Antibody Fv variants against a DUF86 domain-containing protein from Bacteroidota

Target sequence: MPPKEVLKYILDIESLIKELENVISLHAGDYTKFSSNFMAVRTVERDLEIIGEAVRKLKEIDPHLKISGYKQIIGLRNMIVHAYDSIDPTTLWRILLKDIPVLKEEIKEIKK

Starting Fv, with the heavy chain (HC) and light chain (LC) each numbered sequentially: VH: EVKLVESGGGLVKLGGSLKLSCAASGFTFSSYIMSWVRQTPEKRLELVAAITSYGNATYYPDTVKGLFTISRDNAKNTLYLQMSRLKSEDTALYYCTRAIRGWLSGDALEYWGQGTSVTVSS VL: DIVLTQSTSSLSASLGDRVTITCRASQDISNYLSWYQQRPDGTVKLLIYYADDLASGVPSRFSGSGSGTDYSLTITNLEQEDIATYFCQQDKGPLRYTFGGGTKLEIK

Computed backbone of the complex, before any changes:
């Protein structure tokens, strides 16, 4: 069992991952439906920003936690915060399909 | 050691059906995007189907959409391709492939099996 | 669909040579381009991903370059084991891969 402070961020990340999985299913796994729905794109941007901030906080608390893409996740959060335009929806969609499942598994291991 | 072993190929009649399997080992199967790629007798490589880690999104080119179904059983570490209404142009060597993992690295196909042969005859 | 064109279908070169194989995309693919080696026995290996990143275990005499729509694979100091067909592949859209027609390399 991780410390309560770590567990809070872990549970926040899990909740956001569930929301991101719901975005995929609500659009039937179809990129064109996703990319044409600006509210879904904005939701994903916001969720990834919050995940990146949570990962940054986890790194501050325990730098040895195994999150294989933590630099890239934090970097993505910084890009989202500083962008005046939307992030390319193709990039967001790839992250949802490819990288979020990896993060989900790593978060499960930390929670144990 | 990463291993991808395809099976279920063979000779099948026009209009028939066939189910291919790919047994995966040596890695966390549920963490990877998987796909089927075929090589025609003319040696062209073509994507047949792709599936996300948890099966929540799939892709099929128009040539096989509605005819082939990709699926996975993460508990059994197995990828499947159900093929229906087979045509002569479906004759090919069918490869199981695993995409590279890494944030923002793209989806290059890092590992390929040896393939299983499908021959569609009249 | 994004069409990849390898304008040279067959190439002959001598041991020790430098060869360059090209791949042109029908639209910008933003460096989402990989190169594969298929040996005569049918074995397929990833050589290069993301236009210029060398895959694990691949000799440094292989290199990739390019951007936008124009990409290249360069092989230096050709060896006998480099007899193969080389394919480019794009993955600009996730799950939506397409391949070039291949370039067969023979050594004379």
């Amino acid at each position: 069992m991780p410390p309560k402070e770590v567990l809070k961020y872990i549970l926040d990340i899990e909740s956001l991952i569930k929301e991101l999985e719901n975005v995929i299913s609500l659009h039937a796994g179809d990129y064109t439906k996703f990319s044409s729905n600006f509210m879904a794109v904005r939701t994903v941007e916001r969720d990834l920003e919050i995940i990146g901030e949570a990962v940054r906080k986890l790194k501050e608390i325990d730098p040895h936690l195994k999150i294989s893409g933590y630099k890239q996740i934090i970097g993505l959060r910084n890009m989202i915060v500083h962008a005046y335009d939307s992030i390319d929806p193709t990039t967001l969609w790839r992250i949802l399909l490819k990288d979020i499942p990896v993060l989900k598994e790593e978060i499960k291991e930390i929670k144990k | 050691e990463v291993k991808l072993v395809e099976s279920g190929g063979g000779l099948v009649k026009l209009g028939g059906s066939l189910k291919l399997s790919c047994a995966a080992s040596g890695f966390t199967f549920s963490s990877y995007i998987m796909s089927w790629v075929r090589q025609t007798p003319e040696k062209r490589l073509e994507l047949v189907a792709a599936i996300t880690s948890y099966g929540n999104a799939t892709y099929y080119p128009d040539t096989v959409k509605g005819l082939f179904t990709i699926s996975r059983d993460n508990a059994k570490n197995t990828l499947y391709l159900q093929m229906s209404r087979l045509k002569s142009e479906d004759t090919a060597l069918y490869y199981c492939t695993r995409a590279i993992r890494g944030w923002l690295s793209g989806d290059a196909l890092e590992y390929w099996g040896q393939g299983t042969s499908v021959t569609v005859s009249s | 669909d994004i069409v990849l064109t390898q304008s040279t279908s067959s190439l002959s070169a001598s041991l020790g040579d430098r060869v360059t194989i090209t791949c042109r995309a029908s639209q910008d693919i933003s460096n989402y381009l990989s190169w594969y080696q298929q040996r005569p026995d049918g074995t397929v290996k990833l050589l290069i991903y993301y236009a210029d990143d060398l895959a694990s275990g691949v000799p440094s005499r292989f290199s990739g370059s390019g951007s936008g729509t124009d990409y290249s694979l360069t092989i230096t100091n050709l060896e006998q084991e480099d007899i193969a067909t080389y394919f480019c592949q794009q993955d600009k859209g996730p799950l939506r891969y397409t391949f070039g027609g291949g370039t067969k390399l023979e050594i004379k």

Every structure and outcome here was computed, not measured, with each effect judged by comparing predicted interfaces.

1. HC S105->H reduced predicted binding relative to the starting design, which remained the working design. The serine, in CDR-H3, had hydrogen-bonded to target K98. Histidine found no lasting partner, and the backbone hydrogen bond from HC G102 to the same lysine also disappeared. The ring was probably too bulky to take the place of a small hydroxyl.

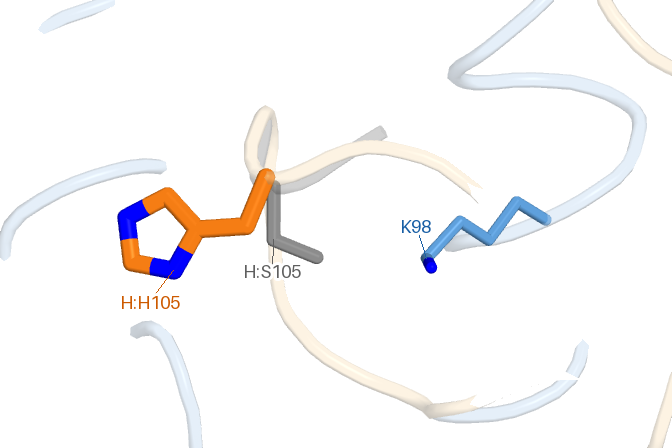
HC S105->H near target K98, with the old side chain in gray, the new one in orange and target residues in blue. Here and below, any dashes link polar atoms that lie close in one sampled model; the text follows the consensus of the predictions, so the two can differ.

2. HC W103->R was predicted to be severely damaging and was dropped. At the middle of CDR-H3, the tryptophan had lain against target G69, Q72, I73, I95, D99 and L103. With arginine, the complex could not be modelled reliably. A flexible, charged chain was presumably a poor substitute for a broad ring on this partly hydrophobic patch.

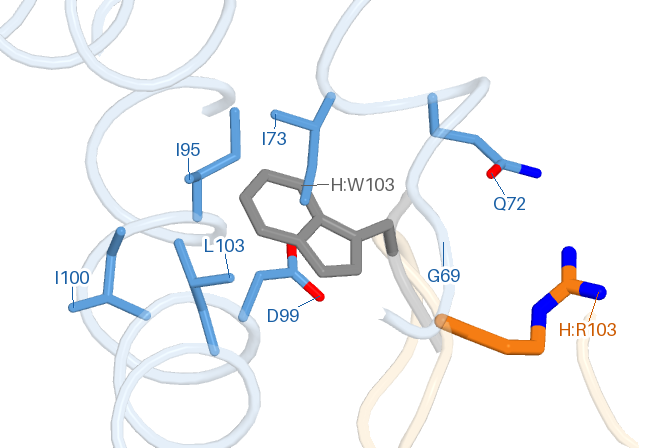
HC W103->R with target G69, Q72, I73, I95, D99 and L103.

3. With HC S31->R + HC R101->G + HC W103->Y, the modelled interface deteriorated sharply, and the variant was discarded. HC S31 had only grazed target V102 and E105, while HC R101 had rested against V102. No dependable binding arrangement emerged, so there were no new contacts to interpret. Replacing the tryptophan was a plausible cause, but the swaps could not be separated.

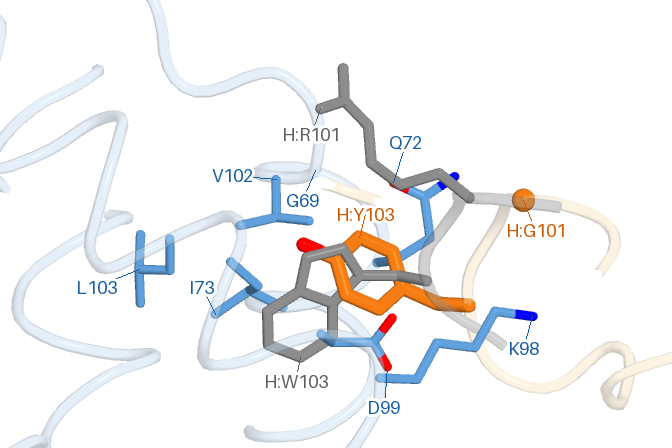
HC W103->Y and HC R101->G with target G69, Q72, I73, K98, D99, V102 and L103.

4. LC G93->I greatly increased predicted affinity, and this variant became the working design. The CDR-L3 glycine had merely brushed target R94, whereas isoleucine reached target Y31, a suitable aromatic partner for a branched hydrocarbon. LC R96 also gained a salt bridge to target D30, and HC L104 a backbone hydrogen bond to target D99. The new side chain may have both filled unused space and steadied the loop.

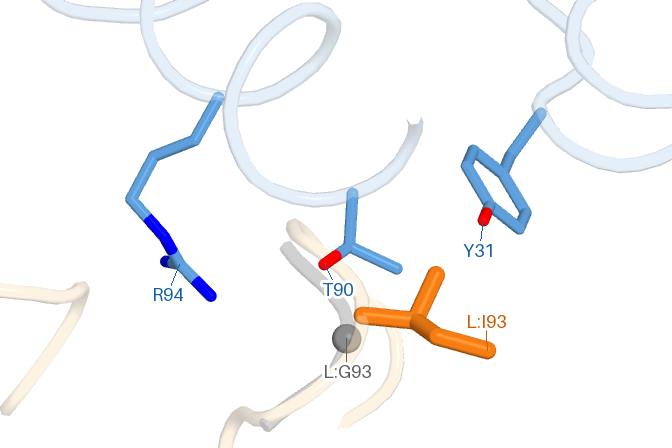
LC G93->I with target Y31, T90 and R94.

5. HC S31->T improved predicted binding and was carried forward. In the working design, this CDR-H1 serine had no persistent contact with the target. Threonine settled against target E105, probably helped by its extra methyl group. The recently acquired bond between HC L104 and target D99 was lost, so it did not appear essential.

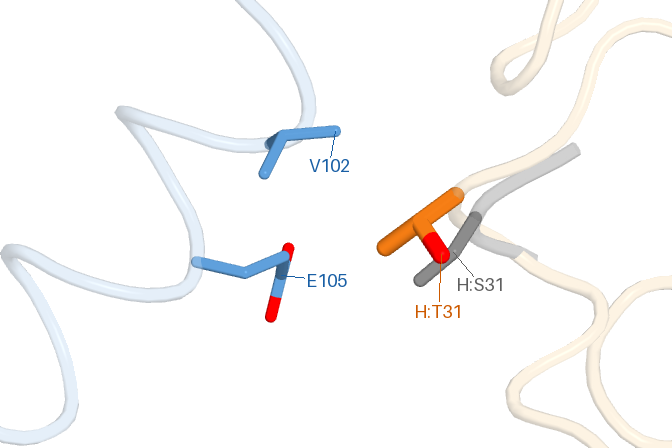
HC S31->T with target V102 and E105.

6. HC G102->S was predicted to be deleterious and was not kept. Serine preserved the glycine's backbone hydrogen bond to target K98, but neighboring HC W103 lost touch with target I95, and HC S105 lost its bond to K98. Even a small side chain here seemed to disturb the shape of CDR-H3.

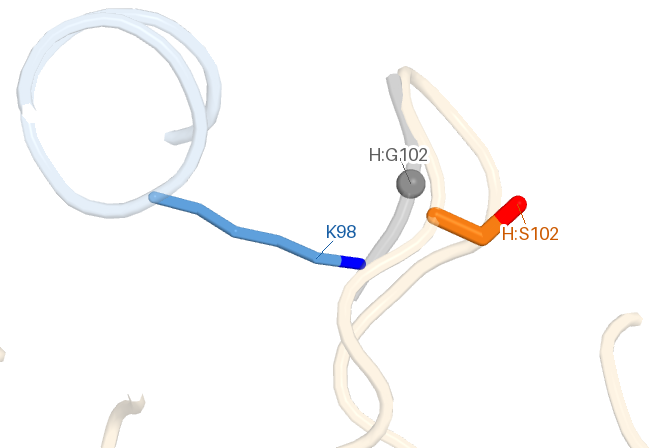
HC G102->S beside target K98.

7. HC W103->R, now made in the updated working design, reduced predicted binding and was set aside. The loss was less severe than in variant 2. Of the tryptophan's contacts with target G69, Q72, I73, I95 and D99, arginine retained only I95. The bond from HC S105 to target K98 and the contact of HC A57 with target L97 also went. HC I33 reached L97, while K98 gained a backbone hydrogen bond from HC I100 and recovered a lapsed salt bridge with HC D107, but these apparently could not make up for the ring.

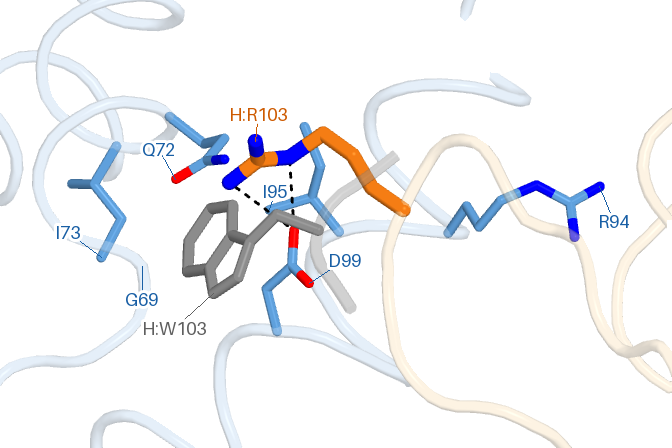
HC W103->R with target G69, Q72, I73, R94, I95 and D99.

8. HC S53->R + HC Y54->F + HC I100->H caused a large decrease in predicted affinity, leaving the working design as it was. In CDR-H2, arginine kept the serine's contact with target P101, hydrogen-bonded to its backbone and formed a salt bridge with target E105. Phenylalanine, however, lost the tyrosine's contacts with target P101 and K104 and, lacking a hydroxyl, its hydrogen bond to E105. HC T31 also left E105. Histidine made a backbone bond to target K98, which isoleucine had only skimmed. The losses may have outweighed the new bonds, though no single swap could be blamed.

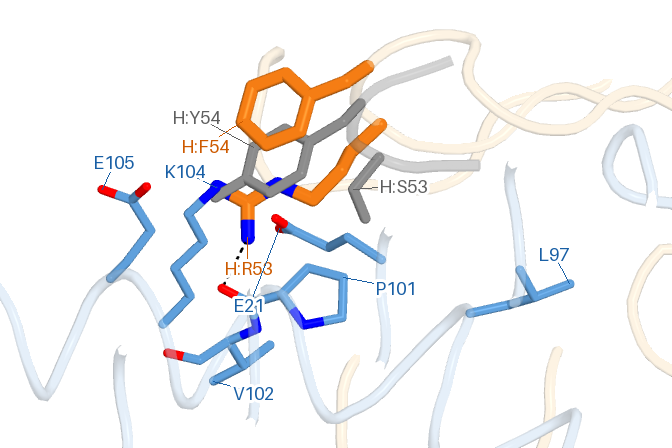
HC S53->R and HC Y54->F with target E21, L97, P101, V102, K104 and E105.

9. The modelled interface deteriorated with HC S53->L + HC R101->N + HC D107->E, and none was retained. Leucine still met target P101, and glutamate kept the aspartate's salt bridge to target R94. Asparagine gave up the arginine's contact with target V102 and only grazed K98. HC T31 lost target E105 and HC Y54 lost target K104, suggesting a looser fit along that helix without singling out a cause.

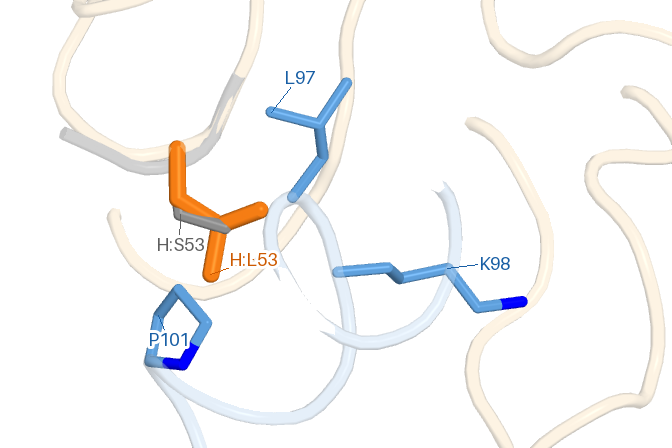
HC S53->L with target L97, K98 and P101.

10. HC R101->L left predicted binding essentially unchanged, so the working design kept its arginine. Leucine made only glancing contact with target K98 and V102, where arginine had rested against V102. HC I100 gained its backbone bond to K98, and HC S53 lost target P101. The positive charge at this position therefore seemed dispensable.

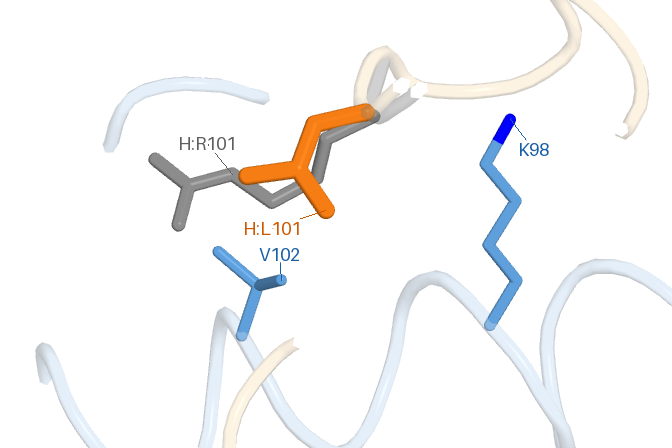
HC R101->L with target K98 and V102.

11. HC S53->Y + HC S105->T + LC D91->G was predicted to be highly deleterious and was rejected. Tyrosine stayed against target P101, but adjacent HC Y54 lost both P101 and its hydrogen bond to target E105. Threonine failed to reproduce the serine's bond to target K98. Glycine kept the backbone bond to target R94 but, having no carboxylate, forfeited the salt bridge. New bonds to K98 from HC I100 and D107, and to R94 from LC Y32, evidently did not compensate, and any of the swaps could have contributed.

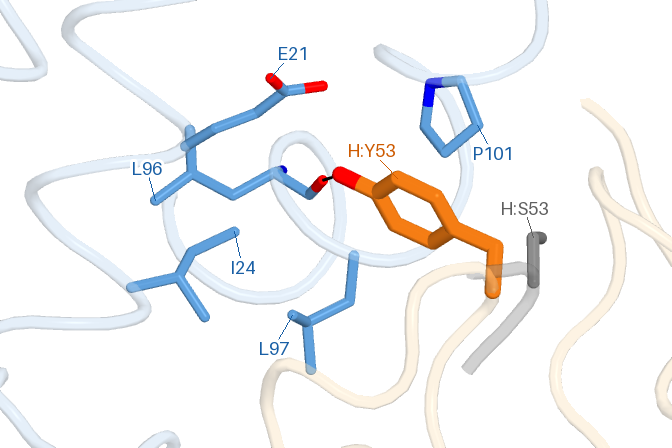
HC S53->Y with target E21, I24, L96, L97 and P101.

12. HC R101->W decreased predicted affinity and was not adopted. Tryptophan touched more of the target than arginine had, adding S68 and K98 to V102, and HC I100 and D107 gained bonds to K98. However, HC G102 lost its backbone bond to that lysine, and HC S53 lost target P101. Since leucine had been tolerated, the ring's bulk was a likelier problem than the missing charge.

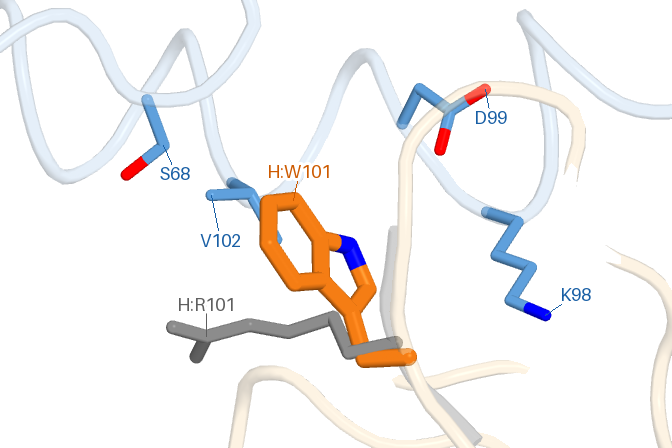
HC R101->W with target S68, K98, D99 and V102.

13. Under HC W103->N, predicted binding fell steeply, and the tryptophan stayed. Asparagine made a backbone hydrogen bond to target K98 but abandoned the whole patch from target G69, Q72 and I73 across to I95 and D99. HC G102 and S105 also lost their bonds to K98, although HC D107 regained its bridge. A short polar side chain was probably unable to cover this surface or support the loop.

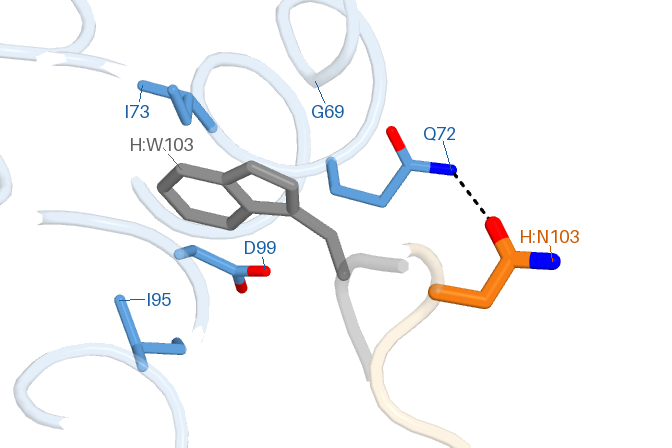
HC W103->N with target G69, Q72, I73, I95 and D99.

14. HC S53->P + HC A108->G + LC A55->Q was predicted to be advantageous, and all three swaps entered the working design. Proline lay against target P101 as serine had, while the other positions, in CDR-H3 and CDR-L2, had no sustained target contact before or after. Target K98 exchanged its backbone bond with HC G102 for one with HC I100 and regained the bridge to HC D107. Those gains had also appeared in poorer variants, so the contacts did not explain the improvement. Altered loop flexibility was possible, but no swap was tested alone.

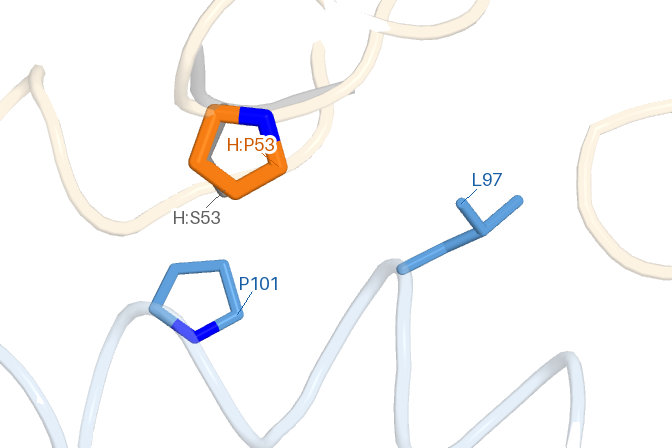
HC S53->P with target L97 and P101.

15. With LC P94->Y, the modelled interface deteriorated markedly, and the swap was discarded. The CDR-L3 proline had nestled against target W93 and R94, whereas tyrosine lay against L97 and K98. Over in CDR-H2, HC Y54, N56 and A57 lost target K104, I24 and G29, respectively. Exchanging a compact, rigid residue for a large aromatic one may have shifted the whole Fv.

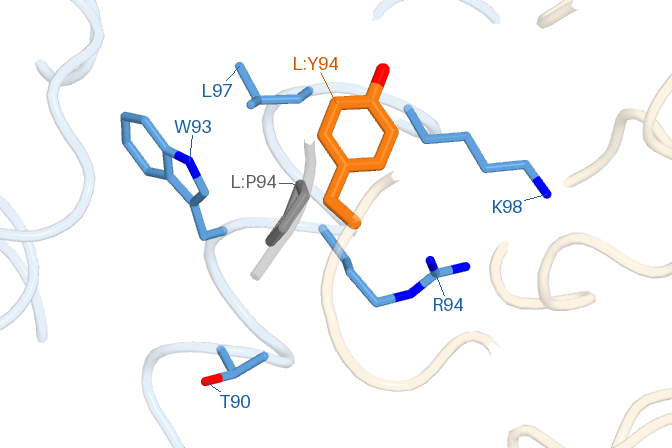
LC P94->Y with target T90, W93, R94, L97 and K98.

16. HC W103->K reduced predicted binding and was not carried forward. Lysine only skimmed target Q72, K98 and D99, losing the tryptophan's contacts with G69, I73 and I95. HC D107 drew against target K98, but HC S105 again lost its bond to it. Like arginine, lysine seemed unable to replace the ring, despite the acidic target D99 nearby.

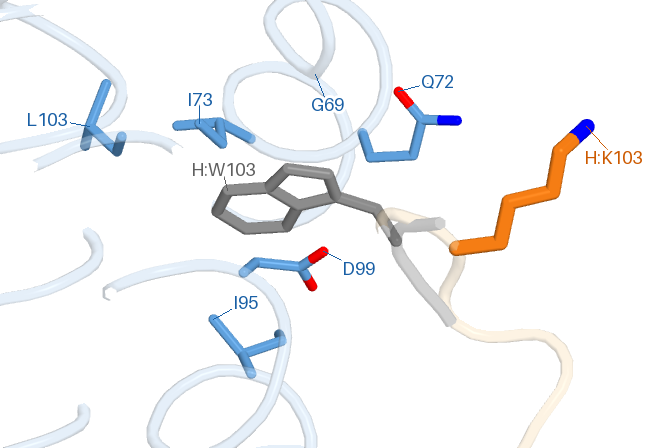
HC W103->K with target G69, Q72, I73, I95, D99 and L103.

The best design overall was variant 14, which carried HC S31->T + HC S53->P + HC A108->G + LC A55->Q + LC G93->I. Its interface was modelled with confidence, and its predicted binding was greatly improved over the start.

Final sequence: VH: EVKLVESGGGLVKLGGSLKLSCAASGFTFSTYIMSWVRQTPEKRLELVAAITPYGNATYYPDTVKGLFTISRDNAKNTLYLQMSRLKSEDTALYYCTRAIRGWLSGDGLEYWGQGTSVTVSS VL: DIVLTQSTSSLSASLGDRVTITCRASQDISNYLSWYQQRPDGTVKLLIYYADDLQSGVPSRFSGSGSGTDYSLTITNLEQEDIATYFCQQDKIPLRYTFGGGTKLEIK

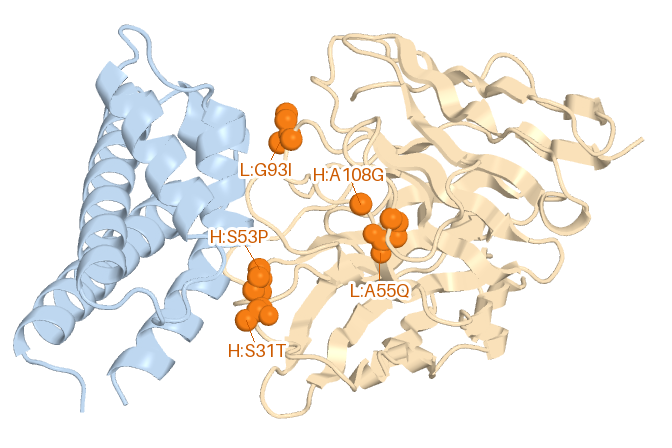
The final complex, with the target in pale blue, the binder in pale orange and side chains that differ from the start as orange spheres.

The predictions favored a binder that surrounded the target's R94 and K98 with polar partners and laid a broad ring on the adjacent patch. That meant tryptophan at HC 103, covering target G69, Q72, I73, I95 and D99. Target K98 was held by the CDR-H3 backbone, the small hydroxyl of HC S105 and the carboxylate of HC D107, which also joined LC D91 in pairing with target R94.

Around this center, the models preferred isoleucine at LC 93 against target Y31, proline at LC 94 against target W93 and R94, threonine at HC 31 against target E105, and glycine at HC 102. Tyrosine at HC 54, bonded to E105, and proline at HC 53 belonged to the best design, although their individual contributions were not isolated. HC 101 accepted either arginine or leucine.

The predictions argued against charged or short polar replacements for HC W103, and against added bulk at HC 102, HC 105 and LC 94 or tryptophan at HC 101. A new hydrogen bond or salt bridge was not enough on its own, since several variants gained one while losing established contacts and were predicted to bind less well.